An arginine on a loop stands out in this site on the peroxiredoxin from Leptospirillum, lying far in sequence from the helices and strands that supply most of the surface. The binder is a helical minibinder of 93 residues.

Target sequence: MKMAIIATQGSHTALINLLTTVMAGAVSEISVRVLFRDEALFRLERKRAKTIVLSEIFGTEHSSIRHQLDEMKLLDLPGLLQNAKSQGDVRLYACSSSMAIFSMEKKDLVDGIDDVRGMTSFLLDEVLEAQTVLCF

Starting binder: SEEMFLAFLRSKGGLQETIYNTLYYAENNPGLGKEYEQLKDLLAYSERSDDTREMARRLMAIIKAAIAKVKDPEIKKRLEKALEFLQRANPGN

Modelled complex:
């Protein structure tokens, strides 16, 4: 059973939502395949992944929300990514078009990104054959 | 569904994604320098044109040439699958 995910959003809480979903799929013995694009990929560059970026909609609540995320052990995106992968059959891909647009190289990405894949390749090989398709 | 994938591969956005995907393969496989330059030119053309029939025609020709040269069997398989779906999406090219 396969779940294919296209992740585009780069806020911290969007990425937590994504990784929670990946973990739930992995612990349920579902093969999880993720393509990171756009802002989601931008946030997973090694130099950016430790910076907390919260949605502007939270306004003056940024410090309070950050504190709660810290209390819940939800601040360390690279650590959460690795933990989610450890729970089962998870493969994480960086989108080739986003890499080109942002002038990123594979070596600049956080550990745990398995390969660079194109949107076309991901659609044909993962999405077409998945029982569940999600977009974040 | 396959119908949505075929529609994607006829669209300008879908063709541009396929150009980017193929560029990545050409950049990372020795012997594909000509195809790499052709893909860069096609991408530039795609940014100033809405002629998706011409984009698909040129892209399929470049992918055919790349298939004949690429030595990595996994990359060859991916290119062959992309070509198959492009041909189905653009019959008469």

Every structure and outcome here is a model's prediction, and none comes from an experiment. Each step is compared with the reference, the best design so far, which at first is the starting binder. Mutations are always in the binder, and target residues are marked as such.

## Step 1: E17W/R78Q

On helix 2, E17 forms a salt bridge with target R37, hydrogen-bonds to target S97 and rests on target M119. On helix 5, R78 lies against the like-charged target R117. What does E17W/R78Q do?

It is predicted to impair binding severely, and no reliable pose emerges. Tryptophan cannot replace the salt bridge and may be too bulky, though R78Q could share the blame.

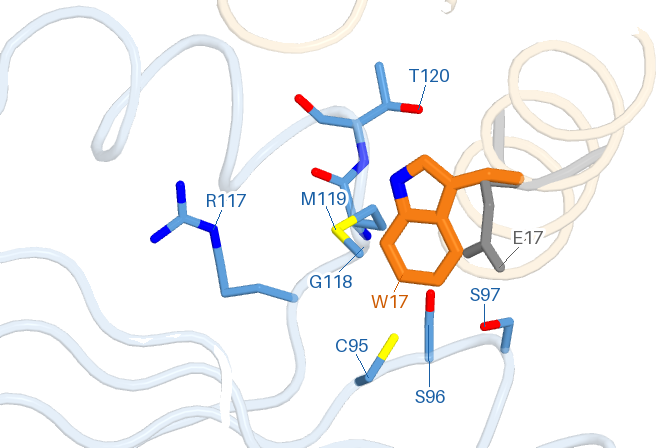
E17W laid onto the reference pose near target S97 and M119, with the old side chain gray, the new one orange and target residues blue. Each close-up shows one of several predicted models, with close polar atoms joined by dashes; the text counts only contacts that most of the models share.

## Step 2: Y24R/K81E

Y24 leans on target V116, while K81 pairs with target D125 and both touches target L124 and hydrogen-bonds to its backbone. How does Y24R/K81E fare?

Predicted binding is greatly impaired, and the binder cannot be placed with confidence. Glutamate probably repels target D125, and losing the ring at 24 may add to the cost.

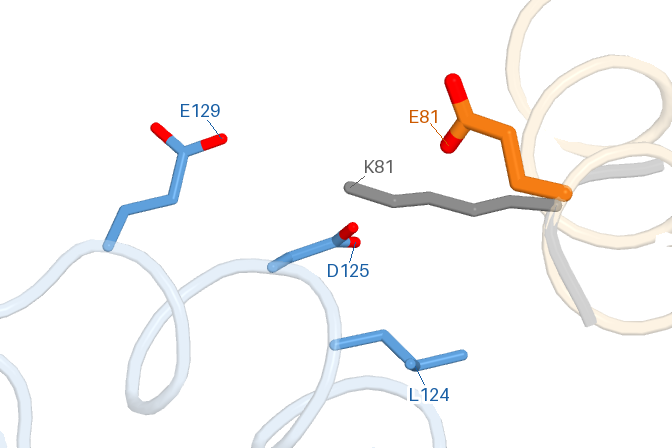
K81E laid onto the reference pose, beside target L124 and D125.

## Step 3: T18K/N21Y

What follows from T18K/N21Y, given that T18 hydrogen-bonds to target T120, and N21 sits on target G118 while bonding to the backbone of target S121?

The pair is expected to impair binding sharply, leaving no trustworthy pose. Larger side chains may not fit where these small polar ones approach the target so closely.

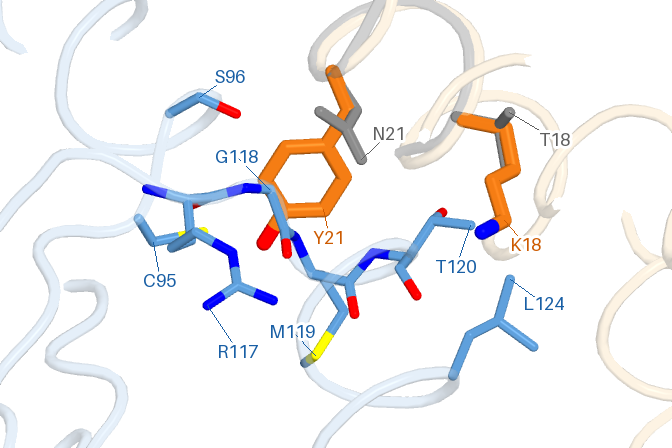
T18K/N21Y laid onto the reference pose, near target G118 and T120.

## Step 4: F5V

F5, on helix 1, covers the hydrophobic target residues L123, V127 and L128. What happens when F5V shrinks it?

A large improvement in binding is predicted, and this variant becomes the reference. V5 keeps only target L128, while nearby F8 gains contact with target M119. Removing the bulky ring plausibly lets helix 1 settle more comfortably.

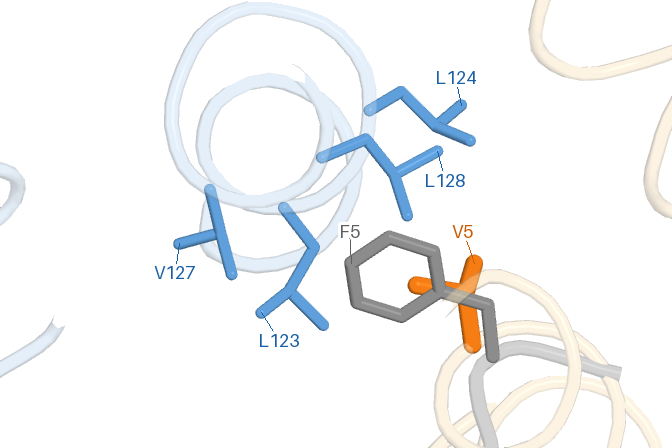
F5V with target L123, V127 and L128.

## Step 5: E17D/F85L

E17 reaches target R37 and S97, and F85 lies over target L124 and L128. What is the effect of the conservative pair E17D/F85L?

It strongly impairs predicted binding, and the pose becomes uncertain. Aspartate keeps the charge but may be too short for glutamate's partners, while leucine may cover the target's leucines less well.

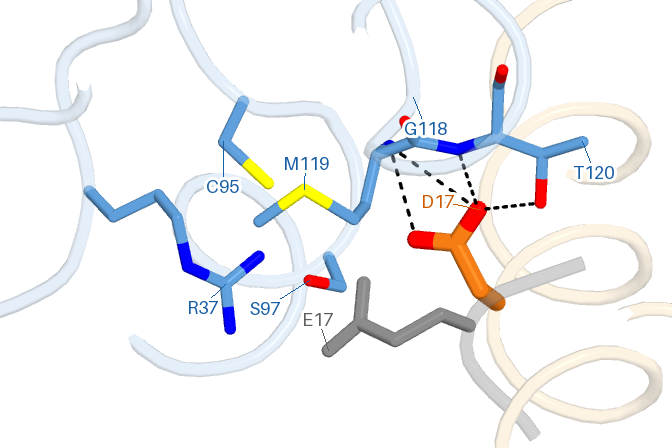
E17D with target R37, S97 and M119.

## Step 6: E17T/R78W

How does the design respond when E17T/R78W replaces both the partner of target R37 and the arginine beside target R117?

Binding is predicted to be heavily impaired. T17 retains only target M119, and K81 loses its salt bridge to target D125. W78 spreads over target T120, S121 and L124 and hydrogen-bonds to that serine, but the new contacts apparently cannot make up for the lost charge pairs.

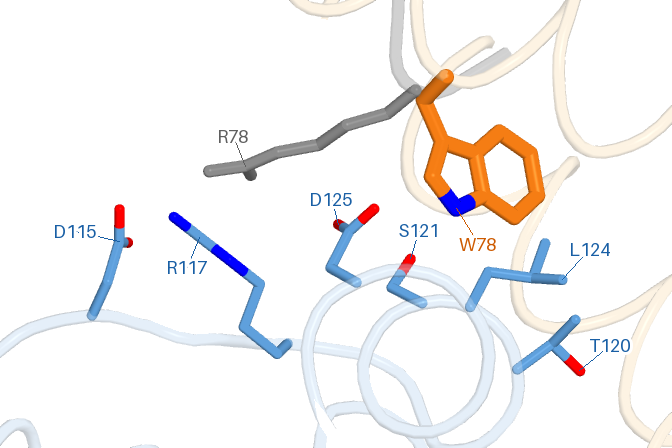
R78W among target R117, T120, S121 and L124.

## Step 7: K77R/A82M

On helix 5, K77 has no lasting contact with the target, and A82 only grazes target L124. What comes of K77R/A82M?

The model predicts improved binding, and both mutations join the reference. R77 forms a salt bridge with target D125, and M82 rests against target L124. Either gain may outweigh the like charges now close together, R77 with target R117 and E74 with target D125.

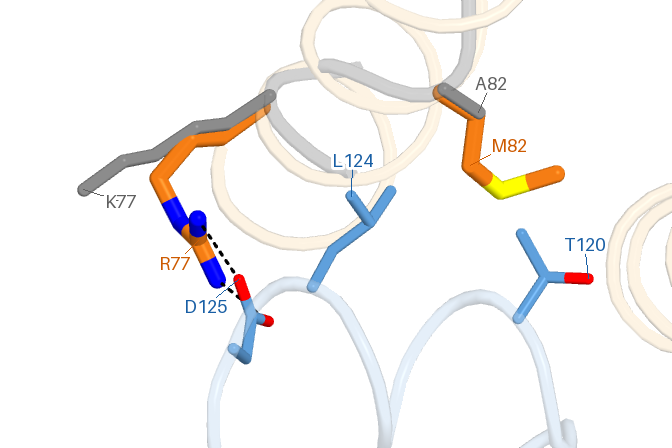
K77R/A82M with target T120, L124 and D125.

## Step 8: Y20R/N21E

Y20 lies across target S97 and A100, and N21 bonds to the backbone of target S121. Where does Y20R/N21E lead?

It is predicted to impair binding. E21 hydrogen-bonds to the backbone of target G118, T120 and S121, but R20 hardly reaches target S97, and both F8 and E17 lose target M119. Losing the tyrosine's packing is a likely cause, although the pair does not isolate it.

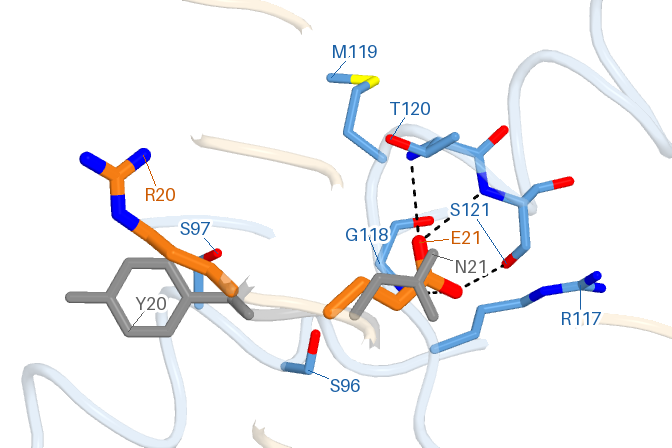
Y20R/N21E with target S97, G118, T120 and S121.

## Step 9: F8Y/L9Y

F8 nestles against target M119, T120 and L123, whereas L9 just brushes target T120. What do the tyrosines of F8Y/L9Y bring?

Modelled binding is impaired. Y8 keeps the same partners, and Y9 meets target T120 and L124, bonding to the threonine's backbone. However, T18 loses its packing against target T120 and N21 changes hydrogen-bond partners, suggesting that the added bulk disturbs helix 2.

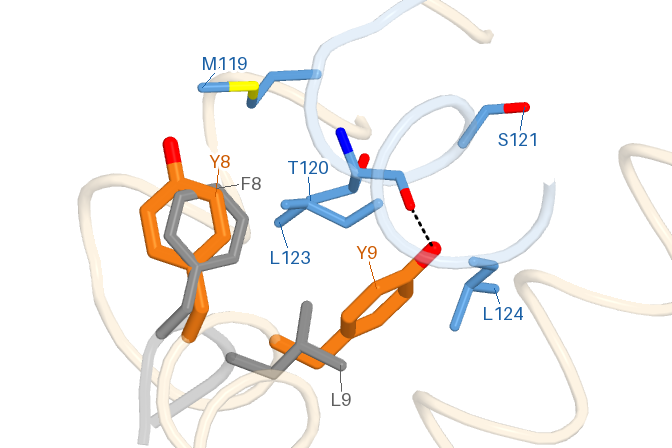
F8Y/L9Y with target M119, T120, L123 and L124.

## Step 10: E2D/Y20W

With E2 touching target L128 and Y20 covering target S97 and A100, how does E2D/Y20W compare?

The prediction is impaired binding. W20 covers the same residues as tyrosine, while the shorter D2 nearly loses target L128. That loss or a poorer fit of the larger ring could be responsible.

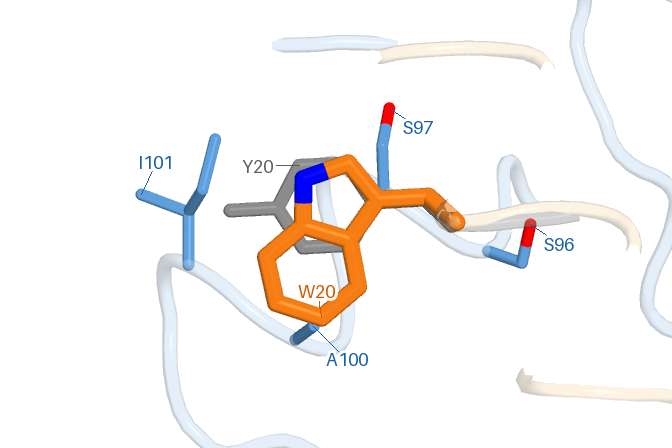
Y20W with target S97, A100 and I101.

## Step 11: G14L/M82L

G14 scarcely meets target T120, and M82 sits on target L124. What if G14L/M82L puts leucine at both positions?

This is expected to impair binding. L14 contacts target T120 and L123, L82 shifts to target T120, and F8 loses target M119, T120 and L123. L14 may be crowding the phenylalanine out of its place.

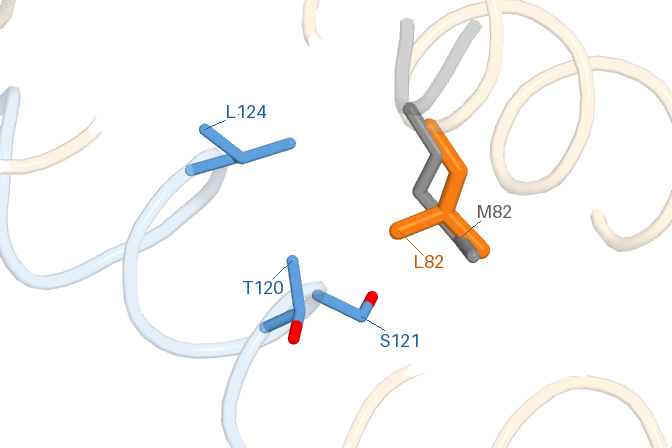
M82L with target T120, S121 and L124.

## Step 12: F8Y/E17I

F8 and E17 both touch target M119, and E17 also engages target R37 and S97. What results from F8Y/E17I?

A severe impairment of binding is predicted. Y8 hydrogen-bonds to target T120 but leaves target M119, the only partner I17 keeps. Since F8Y was part of a milder setback in step 9, the missing polar contacts at 17 probably matter more.

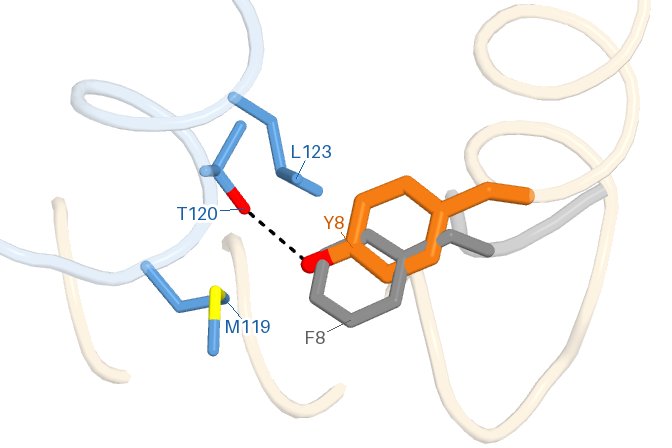
F8Y with target M119, T120 and L123.

## Step 13: N21R/M82R

N21 lies by target G118 and S121, and M82 by target L124. How do the arginines of N21R/M82R suit these places?

They are predicted to impair binding greatly, with no dependable pose. Arginine at 21 may be mismatched with backbone NH groups, which need acceptors, and at 82 it would bring charge to a hydrophobic contact.

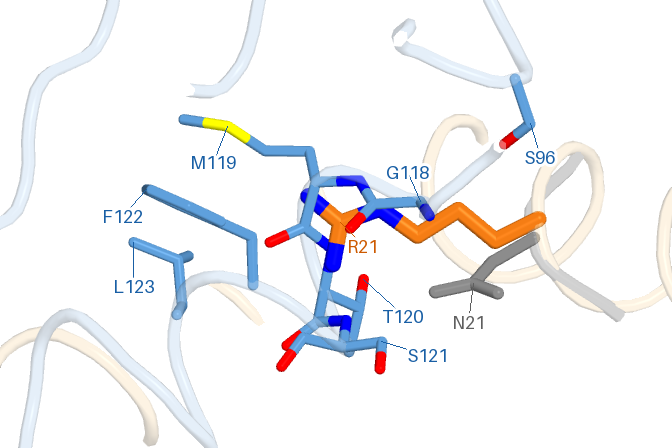
N21R laid onto the reference pose, near target G118, T120 and S121.

## Step 14: V5I

V5 touches target L128. Does the extra carbon of V5I matter?

Predicted binding is essentially unchanged, so the reference keeps valine. I5 reaches target L123 and L124 as well, without evident benefit. The position seems to accept either branched aliphatic side chain more readily than phenylalanine.

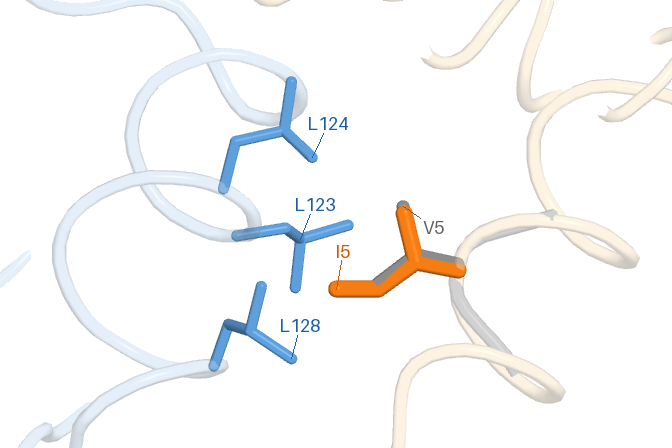
V5I with target L123, L124 and L128.

## Step 15: F85Y

What does F85Y change by adding a hydroxyl to the ring over target L124 and L128?

Binding is expected to stay about level, and F85 remains. Y85 covers the same leucines, so the ring probably does the work in both cases. E2 loses target L128 at no clear cost.

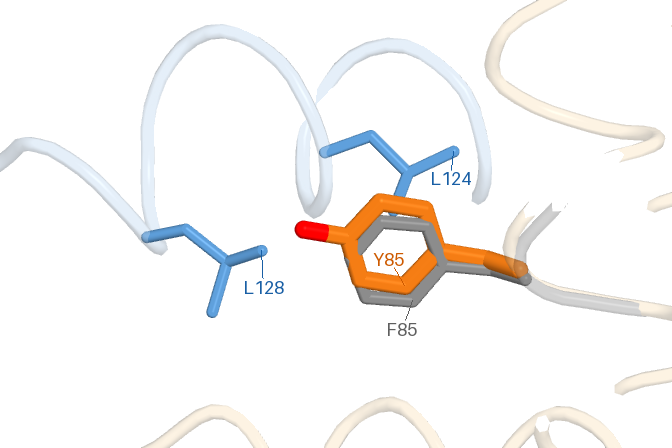
F85Y with target L124 and L128.

## Step 16: N21E/N28Q

N21 contacts target G118 and the backbone of target S121, while N28 has no consistent target partner. How does N21E/N28Q turn out?

It is predicted to improve binding, and both mutations enter the reference. E21 hydrogen-bonds to the backbone of target G118 and S121 and to the serine's side chain. Target L124 gains V5 as a neighbor and loses M82. A carboxylate suits these hydrogen-bond donors, making E21 the likelier contributor, since Q28 still makes no steady contact. Neither is tested alone, however, and N21E fares differently alongside Y20R.

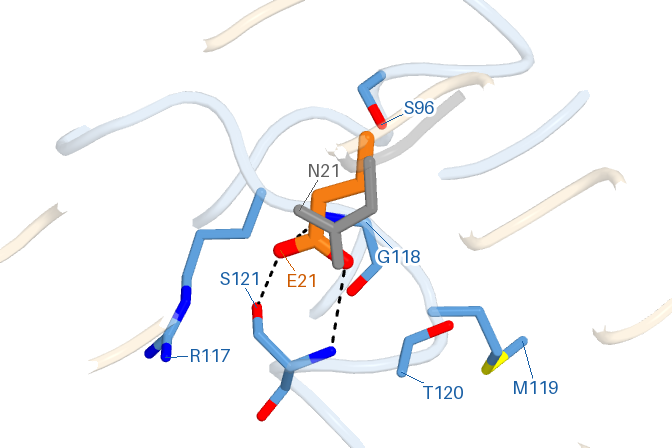
N21E with target G118, T120 and S121.

## What this target wants

The best design of the series carries F5V/N21E/N28Q/K77R/A82M. It has a confidently modelled interface and is predicted to bind far better than the start.

Final binder: SEEMVLAFLRSKGGLQETIYETLYYAEQNPGLGKEYEQLKDLLAYSERSDDTREMARRLMAIIKAAIAKVKDPEIKRRLEKMLEFLQRANPGN

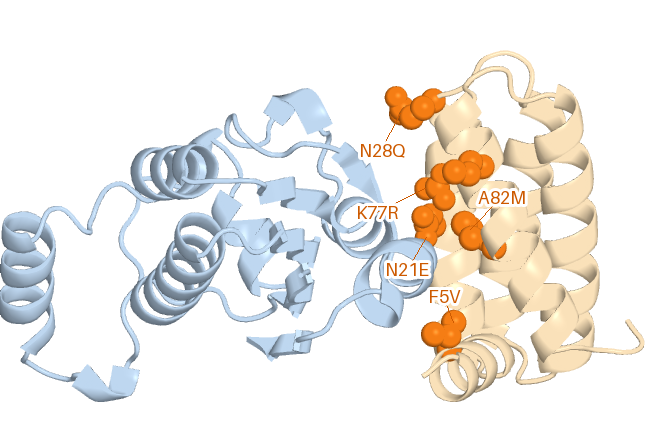
The whole final complex, with the target pale blue, the binder pale orange and side chains that differ from the start as orange spheres.

On helix 2, the predictions favor glutamate at 17, reaching target R37 and S97. Every variant that replaces it fares far worse, even with aspartate, though each carries a second mutation. They also favor a hydrogen-bond acceptor such as glutamate at 21, facing target G118 and S121, with T18, Y20 and Y24 retained around it.

The hydrophobic stretch from target M119 to L128 is best matched by valine or isoleucine at 5, phenylalanine at 8, methionine at 82 and an aromatic ring at 85. Positive side chains at 77 and 81 complement target D125.

The predictions disfavor phenylalanine at 5 and, on the evidence of paired mutations, extra bulk at 9, 14 or 18, arginine at 20, 21, 24 or 82, and an acid at 81. Added contacts appear to count for little when they come at the expense of a well-placed salt bridge or aromatic ring.